# Mutational analysis of a minibinder against a cyanobacterial response regulator

The surface covered by the binder, on a response regulator from Cyanophyceae, consisted of a helical face rich in aromatic and aliphatic side chains and a neighbouring proline-containing segment, with acidic residues at its margins.

Target sequence: MTSNNDLNLNGLKVLVVDDGNDNLQFLAFLFETYGADVTAVRSTSDALQAFLKRQLDILVSEIRLPEENGYTLIRRIRELTAEQGGQVPAITLTGDAKESDRQQALAAGFQQHLAKPVDPDTLLQAVLKMASSKIK

Starting sequence of the 71-residue minibinder: MTEQEVIYLSVELYMAYVKTGDERYAEELLRYLAEAERDTKRKLLRFFELYRPLYNPEGKGIVDALRREVQ

Predicted starting complex, target first:
């Protein structure tokens, strides 16, 4: 089996937002296995608190969240200053995979939309690609 | 090998096996698991259970075998 050196997240600070405990555990383990520094939260308000408390390199978020959805989350993040992470690269990972959902996510400020269930290699590559393009 | 290196390689092998069905990945994974510490096996079992095979039922066999070993 060939080692995949492109799948090293090298301390990347990933915020994962999903109200499902199993999905949070899966994503945290996956990203940590590949070298990320993961913050995992279950709500929009906790996600916003994370942005106020630390610098984050990338957001991976469900759209369907309790009370306030992922579209509300990204709009609020984009109101933050650049120093607070307002320009953070952002990926949706959600069971709502219809093309209209994808277009809505992109219009709301996410840069990529991925459907559950996701191939972990696809997710890791998307995170790597997004993180490497943050200088744009 | 460190625990993290065993975890990294085992996750790589498991995902390759689930994706391809190639038994050579499963054989190598089982060799790593046979020598892994019990706590390392528990961490891997949790991950393999959460990443249940979406496309390859043979992943279930590895999960069942590992579950028996970490009792």
């Amino acid at each position: 089996m060939t080692s995949n050196n492109d799948l090293n997240l090298n301390g990347l600070k990933v915020l994962v937002v999903d109200d499902g405990n199993d999905n949070l555990q899966f994503l945290a383990f996956l990203f940590e296995t590949y070298g990320a520094d993961v913050t995992a939260v279950r709500s929009t308000s906790d996600a916003l608190q994370a942005f106020l408390k630390r610098q984050l390199d990338i957001l991976v978020s469900e759209i369907r969240l309790p009370e306030e959805n992922g579209y509300t989350l990204i709009r609020r993040i984009r109101e933050l200053t650049a120093e607070q992470g307002g320009q953070v690269p952002a990926i949706t990972l959600t069971g709502d995979a219809k093309e209209s959902d994808r277009q809505q996510a992109l219009a709301a400020g996410f840069q990529q939309h991925l459907a559950k269930p996701v191939d972990p290699d696809t997710l890791l590559q998307a995170v790597l690609k997004m993180a490497s393009s943050k200088i744009k | 090998m460190t625990e993290q290196e065993v975890i990294y390689l085992s996750v790589e092998l498991y995902m390759a096996y689930v994706k391809t069905g190639d038994e050579r990945y499963a054989e190598e994974l089982l060799r790593y698991l046979a020598e892994a510490e019990r706590d390392t096996k528990r961490k891997l079992l949790r991950f393999f259970e959460l990443y249940r095979p979406l496309y390859n039922p043979e992943g279930k066999g590895i999960v069942d075998a590992l579950r028996r070993e970490v009792q």

In the starting model, the binder's first helix lay against target Phe29, Thr33, Tyr34 and Pro120 and reached target Asp119 and Asp121. Its third helix covered target Asp22, Gln25, Phe26, Phe29 and Leu30, extending to Pro117 and Pro120.

All structures and changes in binding were computed, not measured. Each variant was made from, and compared with, the best design so far, termed the reference, which was initially the starting design. Mutated residues always belong to the binder.

## Ala16 to Val and Phe47 to Tyr

The first variant changed Ala16, which had no steady target contact, to Val, and Phe47, which rested on target Phe26, Phe29 and Leu30, to Tyr. Predicted affinity decreased sharply, and the pair was discarded. No reliable binding mode emerged. A hydroxyl may be costly to bury in that nonpolar patch, although neither mutation was tested alone.

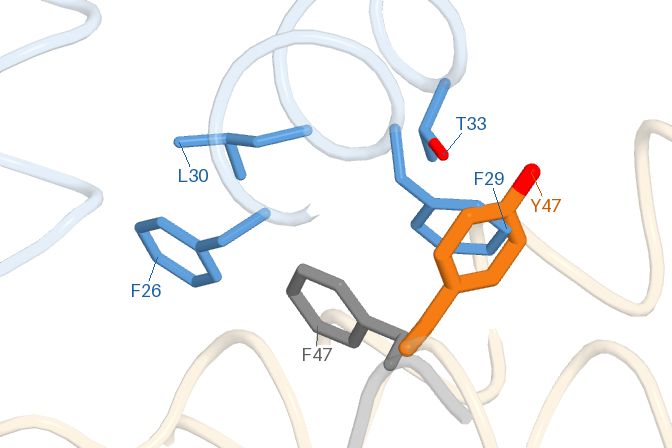
Phe47 (gray) to Tyr (orange), laid onto the reference pose, with target Phe26, Phe29, Leu30 and Thr33 in blue. Throughout, dashed lines are the polar contacts of just the one model drawn; the description keeps to bonds found in a majority of the models.

## Tyr55 to Val

Tyr55, in the third helix, only grazed target Pro117 and was mutated to Val. The variant greatly underperformed in silico and was not retained. It could not be placed on the target with confidence, a result that the tyrosine's marginal contact did not explain.

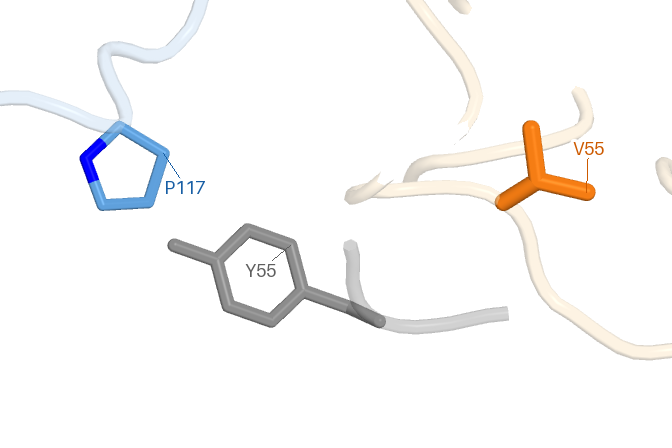
Tyr55 to Val, superimposed on the reference pose beside target Pro117.

## Tyr25 to Val

In the second helix, Tyr25 made no persistent contact with the target and was replaced by Val. Predicted affinity was essentially unchanged, so the reference stood. Valine likewise stayed clear of the target, suggesting that this position contributed little to recognition.

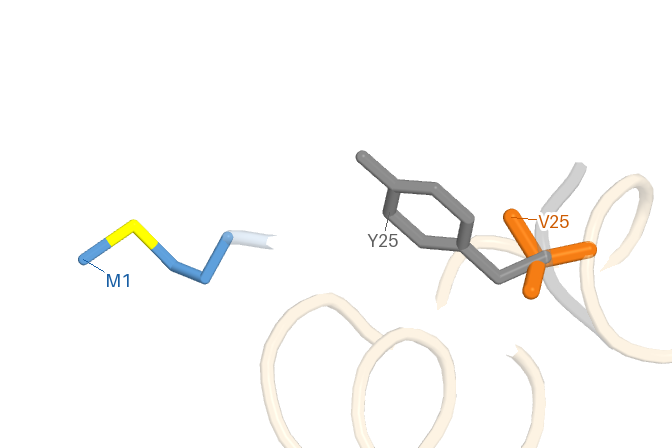
Tyr25 to Val, shown with target Met1.

## Lys19 to Arg and Leu50 to Phe

Lys19, which formed salt bridges from the first helix to target Asp119 and Asp121, became Arg. Leu50, set against target Asp22, Gln25 and Phe26 from the third helix, became Phe. Together they were predicted to destabilize the complex severely and were dropped. No dependable pose was obtained. Because arginine preserves the charge, crowding by the phenyl ring is a plausible cause, but the effects were not separated.

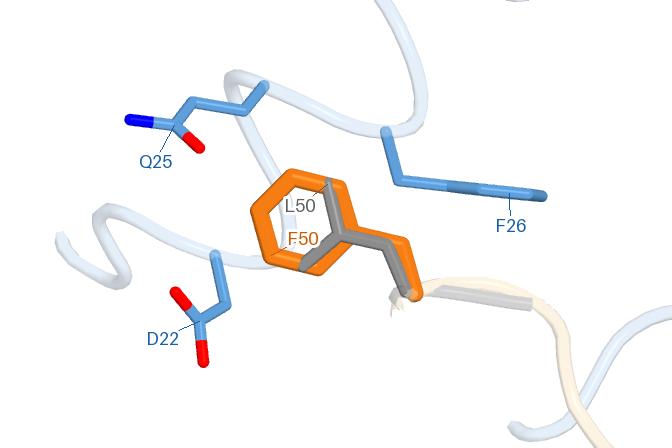
Leu50 to Phe, overlaid on the reference pose with target Asp22, Gln25 and Phe26.

## Tyr25 to Phe

Tyr25, which lacked a stable partner on the target, was next mutated to Phe, removing only its hydroxyl. The variant performed much like the reference in silico and was not adopted. Phenylalanine formed no lasting contact either, consistent with a position outside the interface.

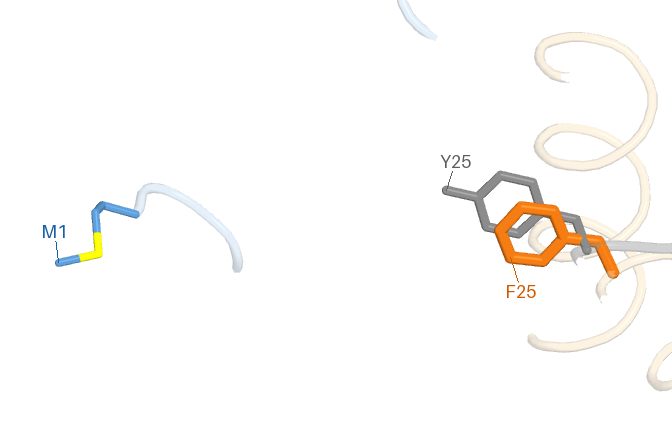
Tyr25 to Phe, shown with target Met1.

## Phe47 to Ile

Phe47 to Ile placed a branched aliphatic side chain where the ring had met target Phe26, Phe29 and Leu30. The modelled interface deteriorated drastically, and Phe47 was kept. The variant had no well-defined placement. Hydrophobicity alone thus appeared insufficient, probably because isoleucine lacks the broad, flat face that suits the target's aromatic rings.

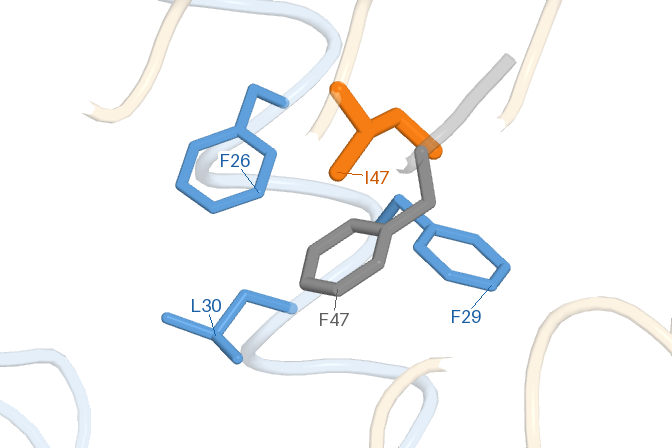
Phe47 to Ile, with target Phe26, Phe29 and Leu30.

## Glu12 to Asp and Leu50 to Val

Glu12, in the first helix, lay against target Tyr34 and hydrogen-bonded to it, while Leu50 touched target Asp22, Gln25 and Phe26. Shortening Glu12 to Asp and Leu50 to Val was expected to reduce affinity greatly, and the reference remained. The resulting complex was too uncertain for contacts to be assigned. Either side chain may have fallen short of its partners, and both replacements also favor helices less.

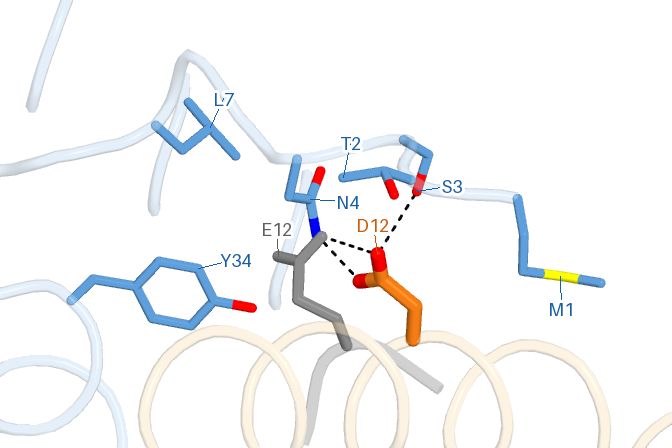
Glu12 to Asp, with target Tyr34 and N-terminal residues including Asn4 and Leu7.

## Tyr32 to Val and Pro53 to Lys

Tyr32 in the second helix was changed to Val, and Pro53 in the third to Lys. Neither original residue engaged the target consistently. Predicted affinity increased markedly, and this variant became the reference.

Val32 remained out of contact, whereas Lys53 lay against target Asp22 and formed a salt bridge with it. Binder Leu54 also gained contact with target Asn23. The complementary charge probably helped, as might the removal of a proline, which interrupts helical hydrogen bonding. An indirect contribution from Val32 could not be excluded.

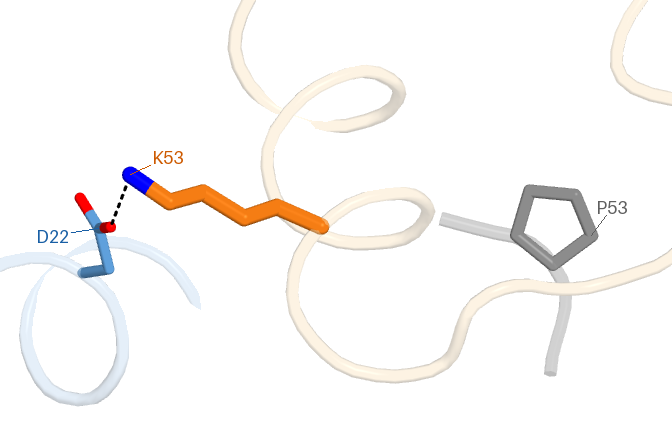
Pro53 to Lys beside target Asp22, with the earlier binder laid onto the new pose.

## Ile7 to Leu and Phe47 to Trp

Ile7, a first-helix residue touching target Phe29 and Thr33, became Leu, while Phe47, on target Phe26, Phe29 and Leu30, became Trp. The modelled interface neither improved nor deteriorated appreciably, and the pair was not carried forward.

Trp47 kept the ring's contacts and hydrogen-bonded to the backbone of target Phe26. Leu7 retained only target Phe29, and binder Gln4 gained a hydrogen bond to the backbone of target Glu32. The patch apparently accepted a larger aromatic group, though gains and losses may have cancelled.

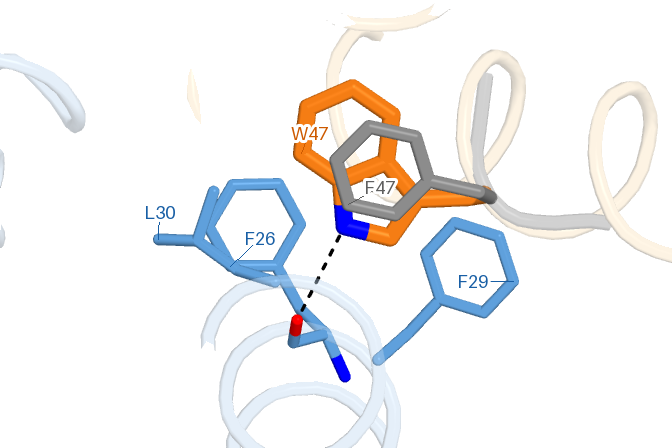
Phe47 to Trp, with target Phe26, Phe29 and Leu30.

## Lys43 to Ile and Tyr55 to Met

In the current reference, Lys43 of the third helix leaned on target Phe29. Tyr55 now contacted target Phe26, Pro117, Val118 and Pro120 and hydrogen-bonded to the Val118 backbone. Mutating Lys43 to Ile and Tyr55 to Met was predicted to destabilize the complex, so neither was kept.

Met55 preserved the packing without the hydrogen bond, Ile43 disengaged, and binder Ile7 lost target Thr33. Weaker packing along the target helix may have contributed, but neither mutation was isolated.

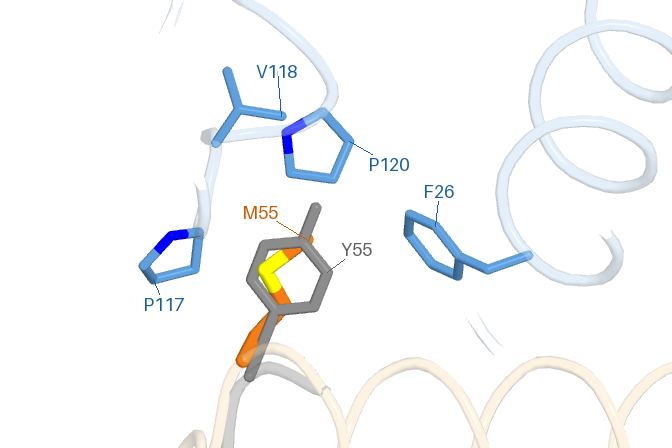
Tyr55 to Met, with target Phe26, Pro117, Val118 and Pro120.

## Tyr55 to Val alongside Val32 and Lys53

Tyr55 was again mutated to Val, this time from its position against target Phe26, Pro117, Val118 and Pro120. The variant outperformed the reference in silico and replaced it.

Val55 touched only target Phe26 and Pro120, giving up the backbone hydrogen bond, while binder Lys19 regained a salt bridge to target Asp119. The same mutation had been strongly unfavorable in the starting design. One interpretation is that the intervening mutations reseated the third helix, allowing a compact side chain to reach the target.

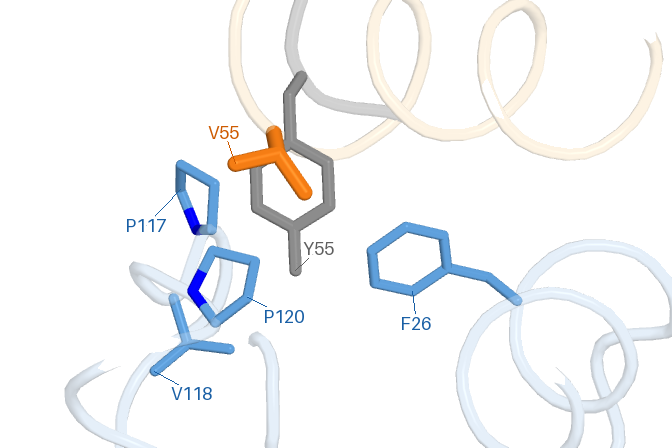
Tyr55 to Val, with target Phe26, Pro117, Val118 and Pro120.

## Leu54 to Tyr

The adjacent Leu54, which contacted target Asp22, Asn23 and Phe26, was exchanged for Tyr. Predicted affinity decreased, and leucine was retained. Tyr54 still met the polar residues but no longer reached target Phe26, suggesting that the bulkier ring sacrificed useful hydrophobic packing.

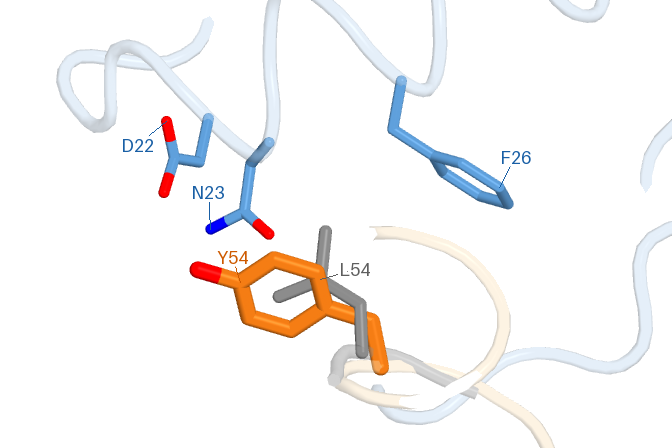
Leu54 to Tyr, with target Asp22, Asn23 and Phe26.

## Tyr8 to Phe

From the first helix, Tyr8 rested on target Thr33 and Tyr34 and hydrogen-bonded to the backbone of target Asn5 and Leu7. Its mutation to Phe was expected to leave affinity about the same, and the reference was unchanged.

Phe8 kept the packing but lost the hydrogen bonds. Binder Glu12 gained one to target Asn4, and binder Val11 lost contact with target Tyr34. The hydroxyl's bonds to the N-terminal loop therefore seemed dispensable.

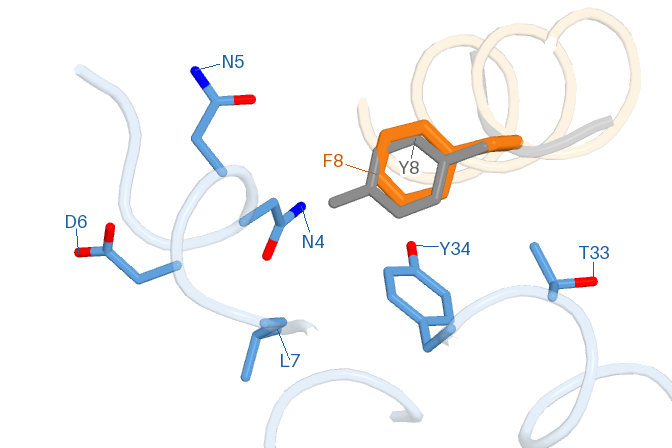
Tyr8 to Phe, with target Asn4 through Leu7, Thr33 and Tyr34.

## Leu54 to Arg and Val55 to Leu

Leu54, against target Asp22, Asn23 and Phe26, became Arg, and Val55, against target Phe26 and Pro120, became Leu. The variant underperformed by a wide margin in silico and was set aside. Modelling yielded no convincing arrangement of the partners. Added charge and bulk may have disrupted packing around target Phe26, with the share of each mutation unknown.

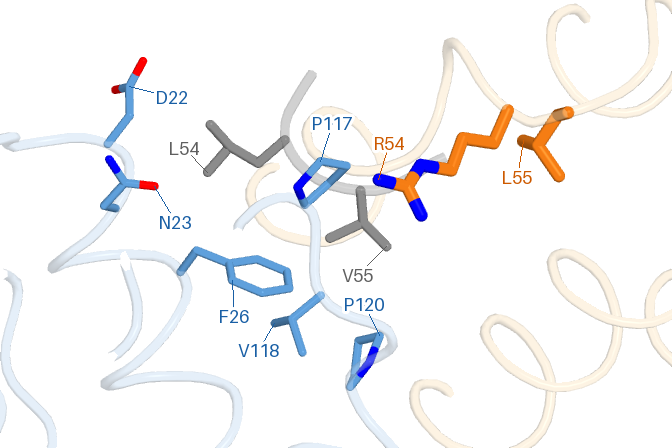
Leu54 to Arg and Val55 to Leu, laid onto the reference pose near target Asp22, Asn23, Phe26 and Pro120.

## Tyr8 to His

Tyr8, spanning the target's N-terminal loop and its Thr33 and Tyr34, was changed to His. The predicted stability of the complex hardly shifted, and tyrosine stayed. Like phenylalanine, histidine maintained contact with target Thr33 and Tyr34 without bonding to the loop, implying that ring packing was sufficient here.

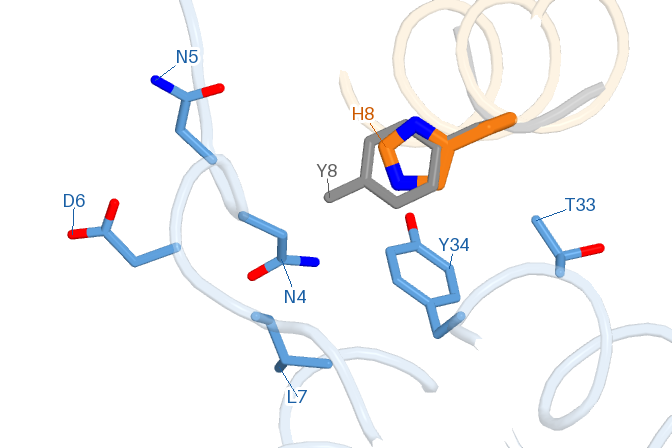
Tyr8 to His, with target Asn4 through Leu7, Thr33 and Tyr34.

## Met15 to Tyr and Lys53 to Tyr

Tyrosine replaced both Met15, which touched target Pro120 from the first helix, and Lys53, the salt-bridge partner of target Asp22. Predicted affinity remained comparable, and the variant was not taken forward.

Tyr15 contacted target Met1, Asp119 and Asp121, hydrogen-bonding to Asp119, whereas Tyr53 merely brushed target Asp22. The new contacts may have offset the lost salt bridge, or the absence of proline at position 53 may have mattered more than charge.

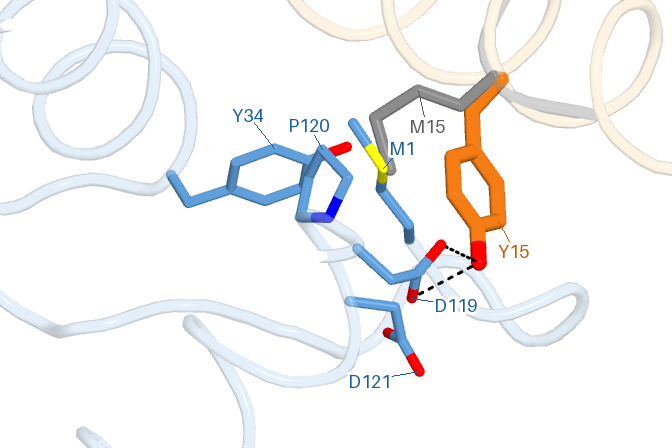
Met15 to Tyr, with target Met1, Tyr34, Asp119, Pro120 and Asp121.

## Glu12 to Ala and Tyr51 to Phe

Glu12, hydrogen-bonded to target Tyr34, was mutated to Ala, and Tyr51, a third-helix residue on target Phe26 and Pro120, to Phe. In silico the variant was on a par with the reference, which was kept.

Phe51 preserved the ring's contacts, Ala12 scarcely reached target Asn5 and Tyr34, and binder Val11 lost target Tyr34. Neither polar group appeared essential. This cast suspicion on Leu50 to Val in the earlier pairing, although aspartate at position 12 could have carried its own penalty.

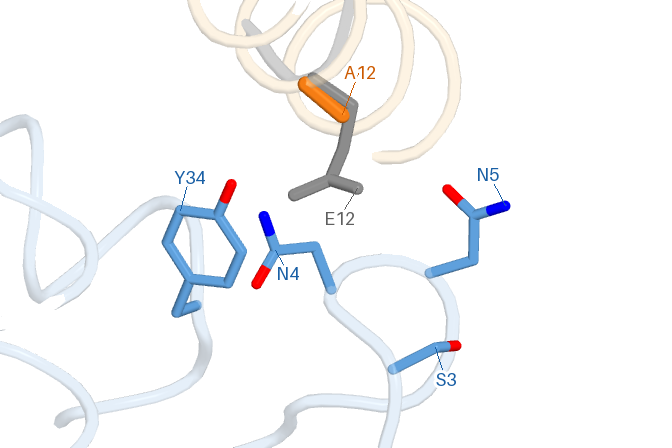
Glu12 to Ala, with target Ser3, Asn4, Asn5 and Tyr34.

## Tyr8 to Asn and Val55 to Tyr

Tyr8, which engaged target Asn5, Leu7, Thr33 and Tyr34, became Asn, while Val55, on target Phe26 and Pro120, reverted to Tyr. The modelled interface deteriorated substantially, and both were rejected.

Asn8 made only glancing contact with target Thr33, while Tyr55 recovered its former packing and its hydrogen bond to the target Val118 backbone. Binder Lys53 gained packing against target Asp22, but binder Glu12 lost its hydrogen bond to target Tyr34, and binder Lys43 and Leu44 parted from target Phe29. Removing the ring at position 8 probably compounded the reversal of a favorable mutation.

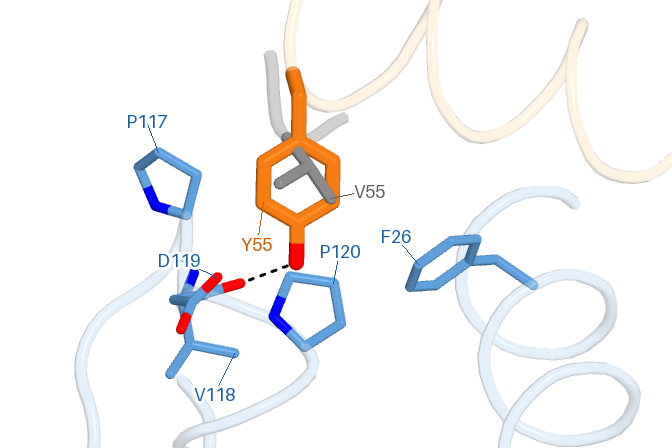
Val55 to Tyr, with target Phe26 and Pro117 through Pro120.

## The resulting design and the target's preferences

The best design carried Tyr32 to Val, Pro53 to Lys and Tyr55 to Val. It far outperformed the starting design in silico, and its interface was predicted with confidence.

Final sequence: MTEQEVIYLSVELYMAYVKTGDERYAEELLRVLAEAERDTKRKLLRFFELYRKLVNPEGKGIVDALRREVQ

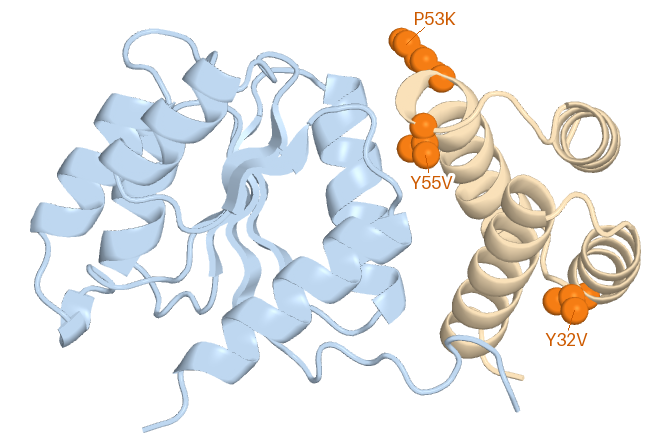
The final complex, with the target pale blue, the binder pale orange and side chains differing from the start as orange spheres.

The predictions favored a hydrophobic third-helix face centred on target Phe26. At binder position 47 this meant Phe, or Trp as tested alongside Leu7, while position 51 accepted Tyr or Phe. Leucine was preferred at 54 and apparently at 50, where replacements were tested only in pairs. Compact Val was favored at 55, but only with Val32 and Lys53 present.

On the first helix, the models favored a ring at position 8, whether Tyr, Phe or His, against target Thr33 and Tyr34. Basic residues complemented the acidic margins, with binder Lys19 at target Asp119 and Asp121, and binder Arg46 and Lys53 at target Asp22. Individual hydrogen bonds seemed less important than packing.

The predictions argued against Ile at 47 and Tyr at 54. Paired mutations also cautioned, less certainly, against Tyr at 47, Phe or Val at 50, Pro at 53, Asn at 8, Ile at 43 with Met at 55, and Arg at 54 with Leu at 55.